# Interface substitutions in a nanobody designed against a bacterial GFA family protein

Target, a bacterial GFA family protein: MSTPVGPISGGCQCGEIKYVVEGTIFGLSVCHCHDCQRQSGSAFGLSLIVASDSFELIQGTLKTFETTTDSGRTKTCAFCPECGNRICNRTESRVSIKAGTLDDVSWLKPRAHLWVSRKQPWVDIPDGVTCYEFDSDG

Starting nanobody: QVQLVESGGALVQPGGSLRLSCAASGFTSSRYYIRWYRQAPGKEREWVAGMLSSGRMTSYEDSVKGRFTISRDDARNTVYLQMNSLKPEDTAVYYCNVLTRNDYWGQGTQVTVSS

Computed backbone of the complex, before any changes:
């Protein structure tokens, strides 16, 4: 619902990666697609979506690999080379931060669920959240 | 080892100005996030201002916008908080904080705004 007052920070499990977020935050969403299940090693992915110029590394260097989205855009997937922790996915305009890497996770309250047709049957979606069969562009 | 030492806290009348300094030593990182926090008696510590070492991503808590300015002096390895138009509610211990691989804190400097 509300973002925290002040800067947002996070990092990887081993401490070699640290980042800060300051600026435009577009949203916080749960994605049930199979790629997000694999990337998270969990039932879904949880992402904090921010503008690219609102995300900055302050410690370490991320290792990356590229994929192509369904829309044909290049997506850069980034992780800590020391411990393997996935940190974010990046396009030209946006950074999708793996929200579990934030230092303070107590404020996280997702309002959107994407790819709900792929949701694991045991996962319940709370009342009052918006559900999409695919990505949230519709 | 990284050490942060705040200075410049004082007793000042409402409407006055102060400049706080945070001297850093033992610091080897070229990229870091600098923050000022404050804690008033009986209250939780609150964030006041922050900036990247490059000067990018400078931001302020709403109640201090337009009155406070965070800055740095690379040559002196020092961070500043210029506080103008001070109000009694600005009374607090002010802490310098630097975020890198680790989270480093100073011991604080007392600012008292009293009529």
């Amino acid at each position: 619902m509300s973002t925290p007052v002040g800067p947002i920070s996070g990092g990887c499990q081993c401490g070699e990666i640290k980042y800060v977020v300051e600026g435009t935050i577009f949203g916080l969403s749960v994605c049930h697609c199979h790629d997000c299940q694999r990337q998270s090693g969990s039932a879904f992915g949880l992402s904090l979506i921010v503008a690219s110029d609102s995300f900055e590394l302050i410690q370490g260097t991320l290792k990356t690999f590229e994929t192509t989205t369904d829309s044909g855009r290049t997506k850069t997937c980034a992780f800590c080379p020391e411990c393997g922790n996935r940190i974010c996915n990046r396009t030209e305009s946006r950074v999708s931060i793996k929200a579990g890497t934030l230092d303070d996770v107590s404020w996280l309250k997702p309002r959107a669920h994407l790819w709900v047709s792929r949701k694991q049957p045991w996962v319940d979606i709370p009342d009052g959240v918006t559900c999409y069969e695919f990505d949230s562009d519709g | 080892q990284v050490q942060l030492v705040e200075s410049g806290g004082a007793l000042v009348q409402p409407g006055g100005s102060l400049r706080l300094s945070c001297a850093a030593s033992g610091f080897t990182s070229s990229r870091y996030y600098i923050r000022w926090y404050r804690q008033a008696p009986g209250k939780e510590r609150e964030w006041v201002a922050g900036m990247l070492s490059s000067g990018r991503m400078t931001s302020y808590e709403d109640s201090v916008k337009g009155r406070f300015t965070i800055s740095r002096d690379d040559a002196r390895n020092t961070v500043y908080l210029q506080m103008n138009s001070l109000k009694p509610e600005d009374t607090a211990v002010y802490y310098c904080n630097v975020l890198t691989r680790n989270d480093y804190w100073g011991q604080g400097t007392q600012v008292t705004v009293s009529s």

All structures and binding outcomes described here came from computation, not experiment.

## CDR2 and accompanying loop positions

Trial 1 introduced Ser59His (sequential numbering) into the starting nanobody, which served as the first reference. Ser59, in CDR2, had packed against target Glu22 and hydrogen-bonded to it. Predicted binding was weaker, and the variant could not be placed reliably. The imidazole may have been too bulky to replace a small hydroxyl.

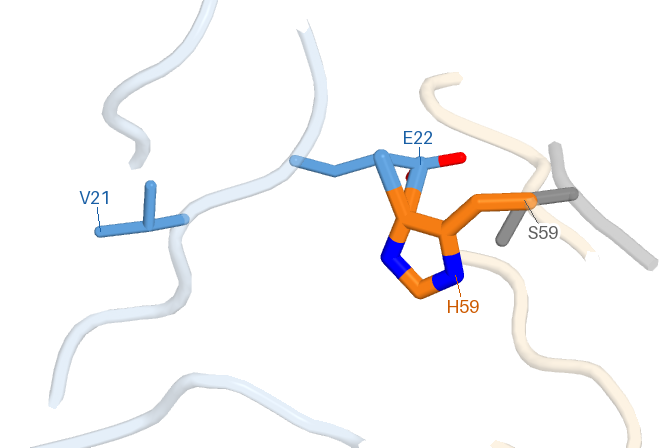
Ser59His beside target Val21 and Glu22, with the old side chain gray, the new one orange and target residues blue. The close-ups each come from a single predicted structure, whose polar contacts are dashed; only those that persist from model to model count as bonds in the text.

Trial 2 tested Met57Phe+Asn102Tyr. Met57 in CDR2 had rested on target Val20, Val21, Glu22 and Glu56, whereas Asn102 in CDR3 had no steady partner. The modelled interaction weakened. No dependable pose emerged to show which new ring was responsible.

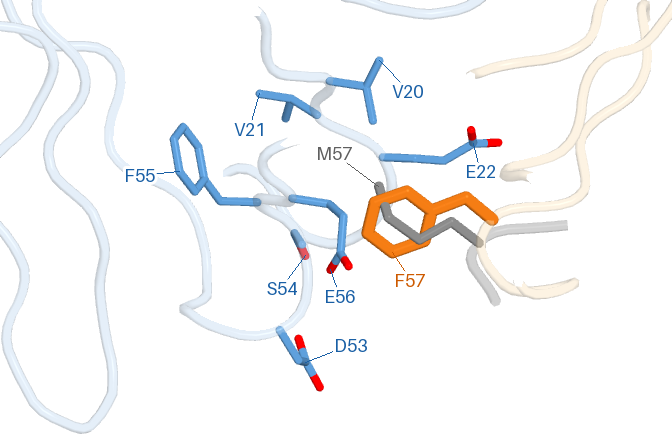
Met57Phe with target Val20 to Glu22 and Asp53 to Glu56.

Trial 3, Ser30Asp+Met57Phe, paired the same methionine replacement with a negative charge at a CDR1 position lacking steady contacts. Predicted binding was again weaker, and an uncertain pose left the cause open.

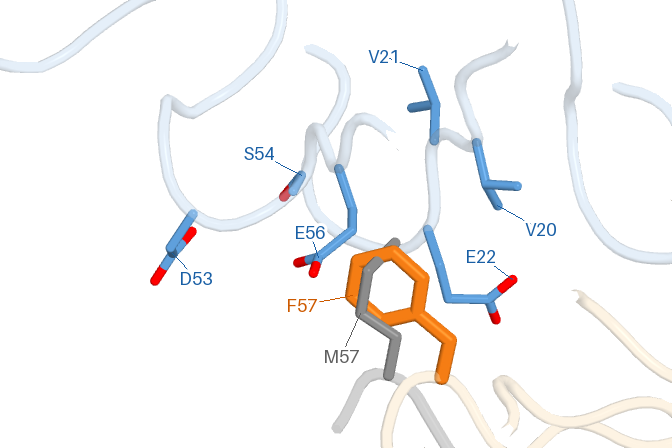
Met57Phe near target Val20 to Glu22, Asp53, Ser54 and Glu56.

Trial 4 combined Ile34Met+Met57Phe+Arg101Lys. Unlike Met57, Ile34 in CDR1 had made no lasting contact, while Arg101 in CDR3 had formed a salt bridge with target Glu16 and lain against Gln59. The modelled interaction was weaker, with no reliable pose. Recurring losses suggested that the rigid Phe57 suited this background poorly, although it was never tested alone.

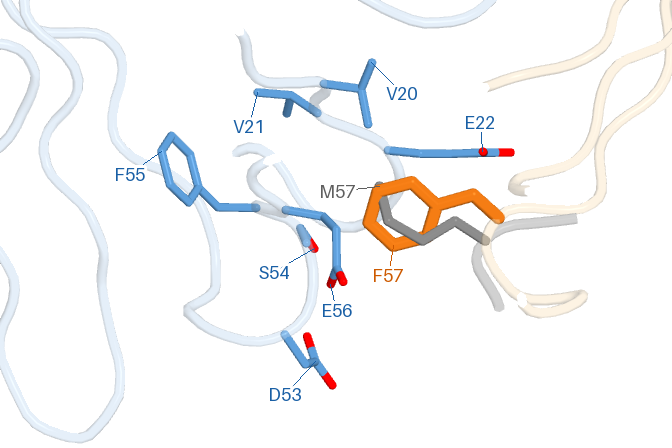
Met57Phe facing target Val20 to Glu22 and Asp53 to Glu56.

## The CDR1 and CDR3 rim

Trial 5 applied Ser29Gly+Arg35Met+Thr100Ala. In CDR1, Ser29 had grazed target Ile58 and Arg35 target Pro7; in CDR3, Thr100 had brushed target Lys18, Ile58 and Gln59. Predicted binding was stronger, and this variant became the reference. Gly29 had no steady contact, while Met35 and Ala100 just reached target Pro7 and Lys18, respectively. Trimming polar groups may have lowered the cost of displacing water, but no substitution could be credited individually.

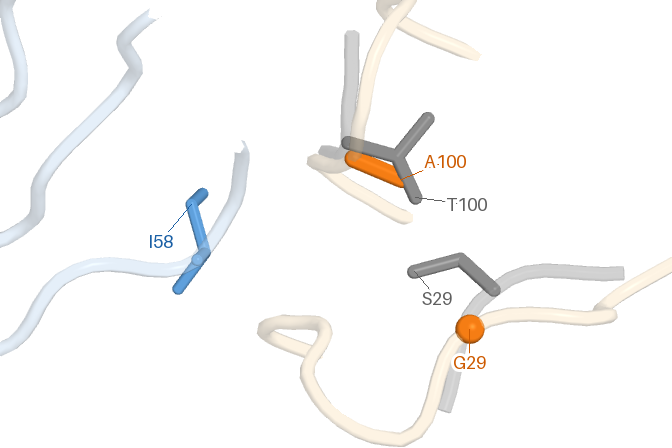
Thr100Ala and Ser29Gly with target Ile58.

## The CDR1 and CDR2 contact face

Trial 6 made Leu52Arg in CDR2, where leucine had packed against target Glu56. The modelled interaction became much weaker, and the pose was unresolved. Although arginine could in principle pair with glutamate, a compact nonpolar group probably fitted better, especially as binder Arg56 had supplied that charge partner from the start.

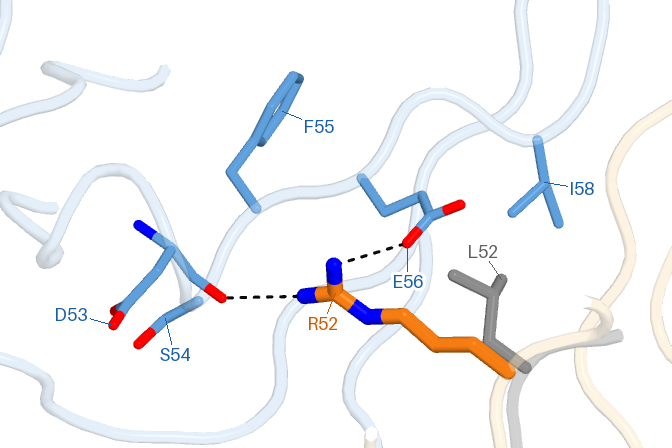
Leu52Arg with target Asp53 to Glu56 and Ile58.

Trial 7 tested Tyr33Arg+Leu52Tyr+Ala100Leu. Tyr33 in CDR1 had covered target Pro7 and Val20, Leu52 had met target Glu56, and Ala100 had skimmed target Lys18. Predicted binding was far weaker, without a trustworthy pose. Replacing an aromatic ring with a charge over nonpolar residues was a plausible cause, though either enlarged side chain could also have interfered.

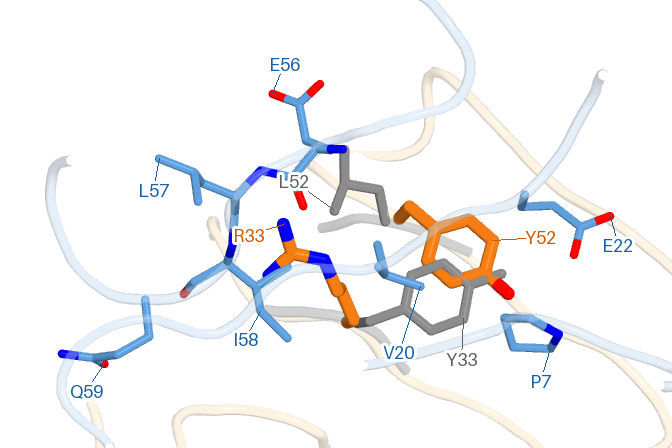
Tyr33Arg and Leu52Tyr laid onto the earlier design's pose, with target Pro7, Val20, Glu22 and Glu56 to Gln59.

In trial 8, Ser59Tyr replaced the serine lying against target Glu22. A far weaker modelled interaction resulted, and the complex was poorly defined. As with histidine, there appeared to be too little room for a ring.

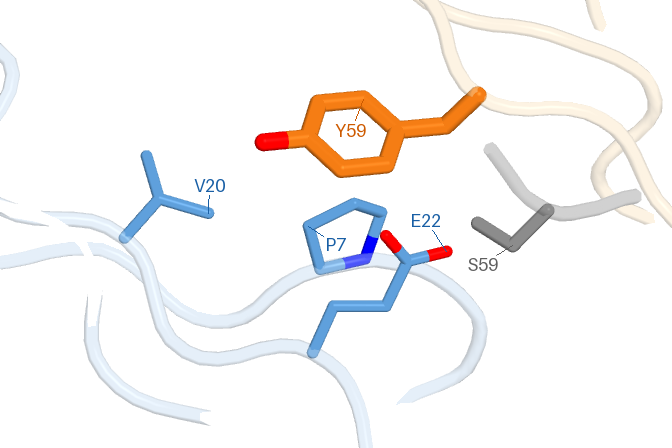
Ser59Tyr with target Pro7, Val20 and Glu22.

## CDR3 position 101

Trial 9 isolated Arg101Lys; in the reference, the arginine leaned on target Gln59. Predicted binding strengthened, and the substitution was carried forward. Lys101 kept the same contact, so the contacts did not explain the gain. Its slimmer positive group may have been easier to accommodate near target Glu16.

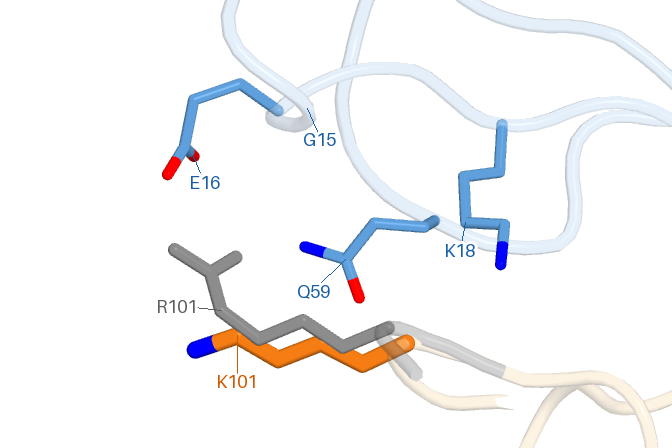
Arg101Lys with target Gly15, Glu16, Lys18 and Gln59.

## Position 57 and the end of CDR1

Trial 10 introduced Ile34Met+Met57Phe. Ile34 had no regular partner, and Met57 still lay across target Val20, Val21, Glu22 and Glu56. The modelled interaction got weaker. Met34 made no steady contact, while Phe57 kept the methionine's partners and added target Ser54. Binder Arg56 gained packing against target Glu56, but binder Ser59 lost its packing against target Glu22. A broader footprint alone was apparently insufficient.

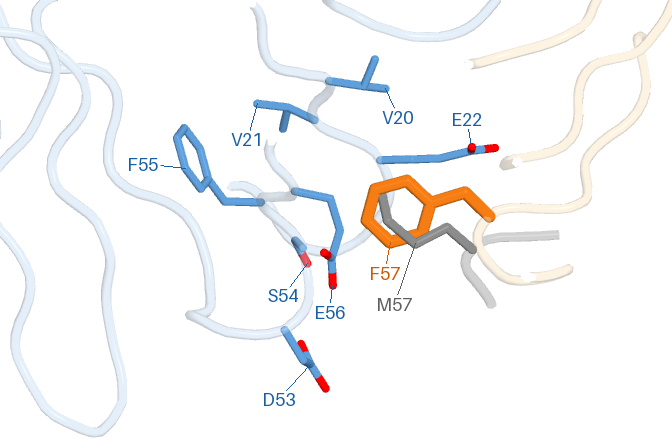
Met57Phe against target Val20 to Glu22 and Asp53 to Glu56.

Trial 11 tested Met35Ser+Met57Phe. Met35 by then packed against target Pro7, and Met57 had the partners just described. Predicted binding was stronger, giving a new reference. Ser35 only grazed target Pro7, and Phe57 extended the methionine's contacts to target Asp53 and Ser54. Binder Arg56 and Ser59 changed as in trial 10. The contrast suggested that the ring's value depended on binder positions 34 and 35, although Ser35 might have helped independently.

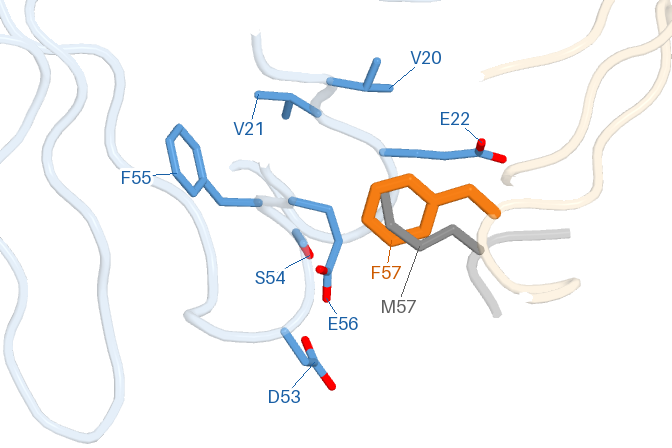
Met57Phe alongside target Val20 to Glu22 and Asp53 to Glu56.

## The loop periphery

Trial 12, Ile34Met+Asn102Tyr, altered two positions without steady target contacts. The modelled interaction grew stronger, and both substitutions entered the reference. Neither new residue engaged the target consistently, so the effect was presumably indirect, perhaps through loop shape. Both had earlier appeared in variants with weaker predicted binding.

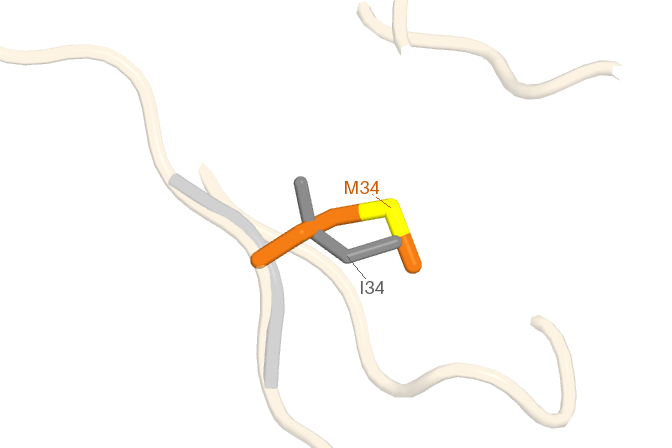
Ile34Met, with no target residue close enough to draw.

Trial 13 used Gly29Ser to restore the original residue where glycine had no lasting contact. Predicted binding was essentially unchanged, and the reference kept glycine. Ser29 brushed target Ile58, apparently too lightly to matter.

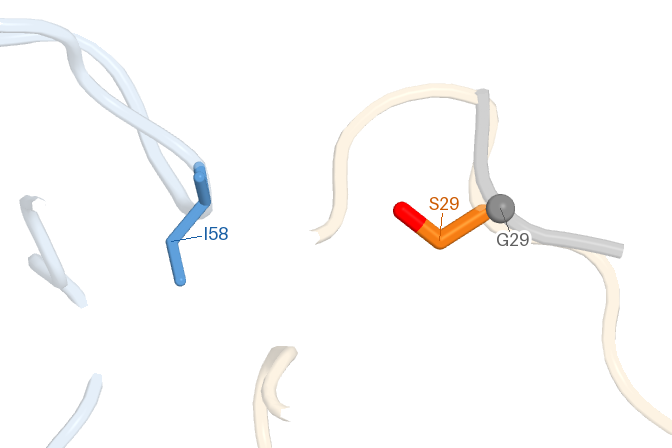
Gly29Ser with target Ile58.

## Contacts across the three loops

Trial 14 combined Arg56Asn+Phe57Leu+Leu99His. Arg56 in CDR2 had hydrogen-bonded to the target Asp53 backbone and engaged Glu56 through packing and a salt bridge. Phe57 had covered target Val20 to Glu22, Ser54 and Glu56, and Leu99 in CDR3 had met target Ile58. The modelled interaction was much weaker, with no credible pose. Likely contributors were the lost charge pair, reduced coverage at position 57 and a polar ring facing isoleucine, but these could not be separated.

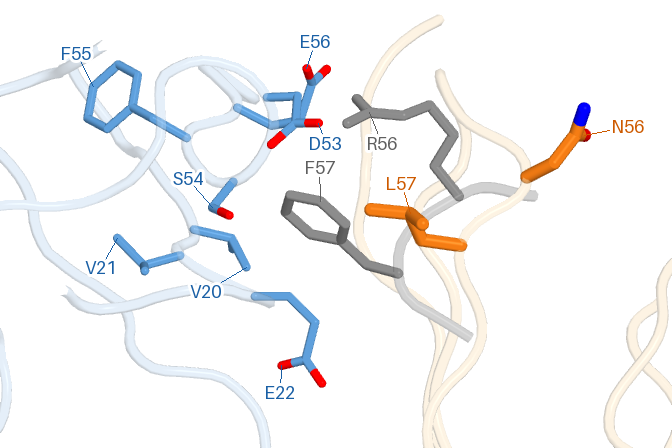
Phe57Leu and Arg56Asn with target Val20 to Glu22 and Asp53 to Glu56.

Trial 15 made Ser35Asn, where serine had only just reached target Pro7. Predicted binding weakened sharply. Asn35 touched that proline just as lightly, but binder Leu99 moved from target Ile58 to Pro7, and binder Tyr33 gained a hydrogen bond to target Glu22. The amide may have disturbed neighboring packing at a cost the new bond did not repay. Size alone was an unlikely explanation, since an earlier reference had accommodated methionine.

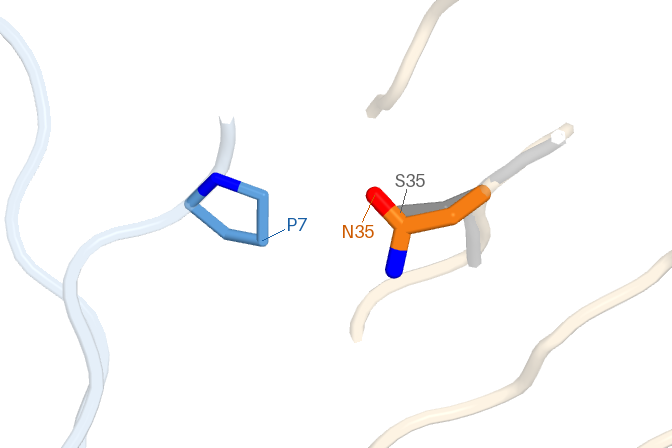
Ser35Asn with target Pro7.

Trial 16 tested Arg31Gln+Phe57Tyr+Ser59Phe. Arg31 in CDR1 had lain against target Ile58 and hydrogen-bonded to the Gly60 backbone. Phe57 had occupied its usual patch, and Ser59 had hydrogen-bonded to target Glu22. The modelled interaction was far weaker, and no pose could be trusted. Phe59 fitted the pattern of poorly tolerated rings there, though the other substitutions may have contributed.

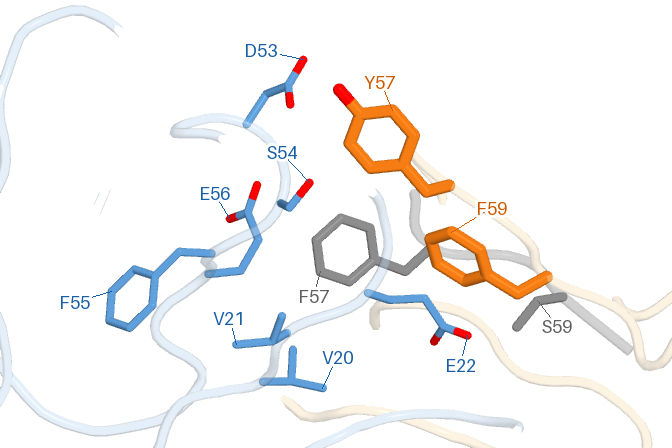
Phe57Tyr and Ser59Phe with target Val20 to Glu22 and Asp53 to Glu56.

Trial 17 introduced Tyr33Trp+Phe57Arg+Lys101Ala. Tyr33 had rested on target Pro7 and Val20, and Phe57 on the same patch as before. Lys101 had formed a salt bridge with target Glu16 and touched Gln59. Predicted binding became much weaker. Trp33 kept the tyrosine's partners and added target Glu22, but Arg57 made only a hydrogen bond to that glutamate's backbone, and Ala101 merely skimmed target Lys18 and Gln59. Binder Arg56 lost its hydrogen bond to target Asp53 and its packing against Glu56. The lost CDR2 contacts and CDR3 salt bridge probably outweighed the additions.

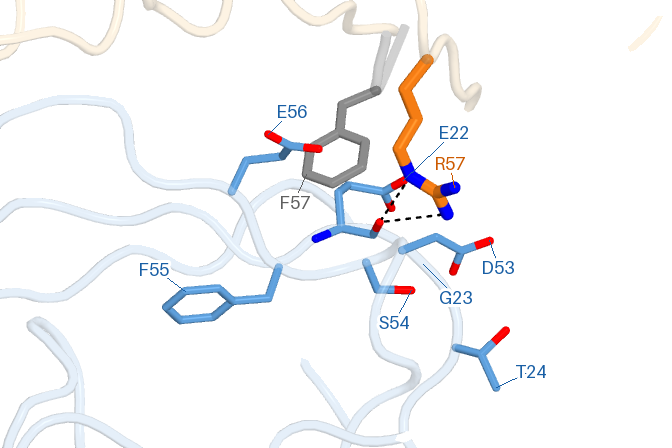
Phe57Arg with target Glu22 to Thr24 and Asp53 to Glu56.

## The whole interface

The best design was the trial 12 variant, carrying Ser29Gly+Ile34Met+Arg35Ser+Met57Phe+Thr100Ala+Arg101Lys+Asn102Tyr. Its predicted binding was far stronger than that of the starting nanobody, and its interface was modelled with confidence.

Final nanobody: QVQLVESGGALVQPGGSLRLSCAASGFTGSRYYMSWYRQAPGKEREWVAGMLSSGRFTSYEDSVKGRFTISRDDARNTVYLQMNSLKPEDTAVYYCNVLAKYDYWGQGTQVTVSS

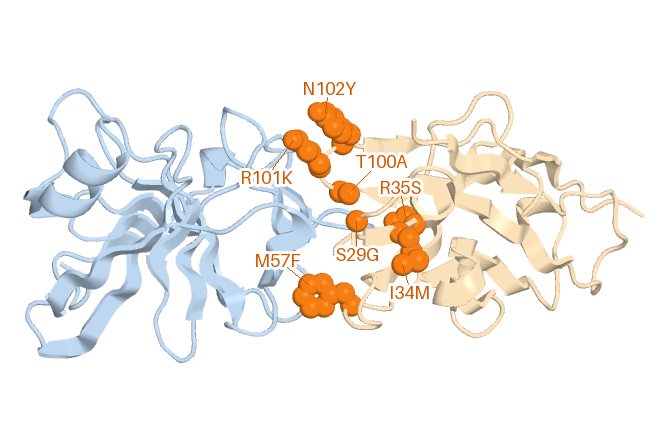
The final complex, with the target pale blue, the binder pale orange and side chains differing from the start as orange spheres.

The predictions favored a binder that covered the target's nonpolar surface with aromatic and aliphatic side chains: Tyr33 on target Pro7 and Val20, Phe57 across target Val20 to Glu22, and Leu99 on target Ile58, with Leu52 against target Glu56. Framework Trp47 covered target Val5 to Pro7, and framework Glu61 touched target Val5, but neither was varied.

Around this surface, the favored polar partners were Arg56 for target Glu56 and Asp53, Lys101 for target Glu16, Arg31 for the target Gly60 backbone, and the small Ser59 for target Glu22. Only Arg101Lys improved predicted binding as a lone substitution, and Phe57 was retained only alongside Ser35.

The predictions disfavored rings at binder position 59, arginine at 52 and asparagine at 35. On the less direct evidence of combined substitutions, they also argued against arginine at 33 or 57, histidine at 99, and removal of the positive charge at 56 or 101.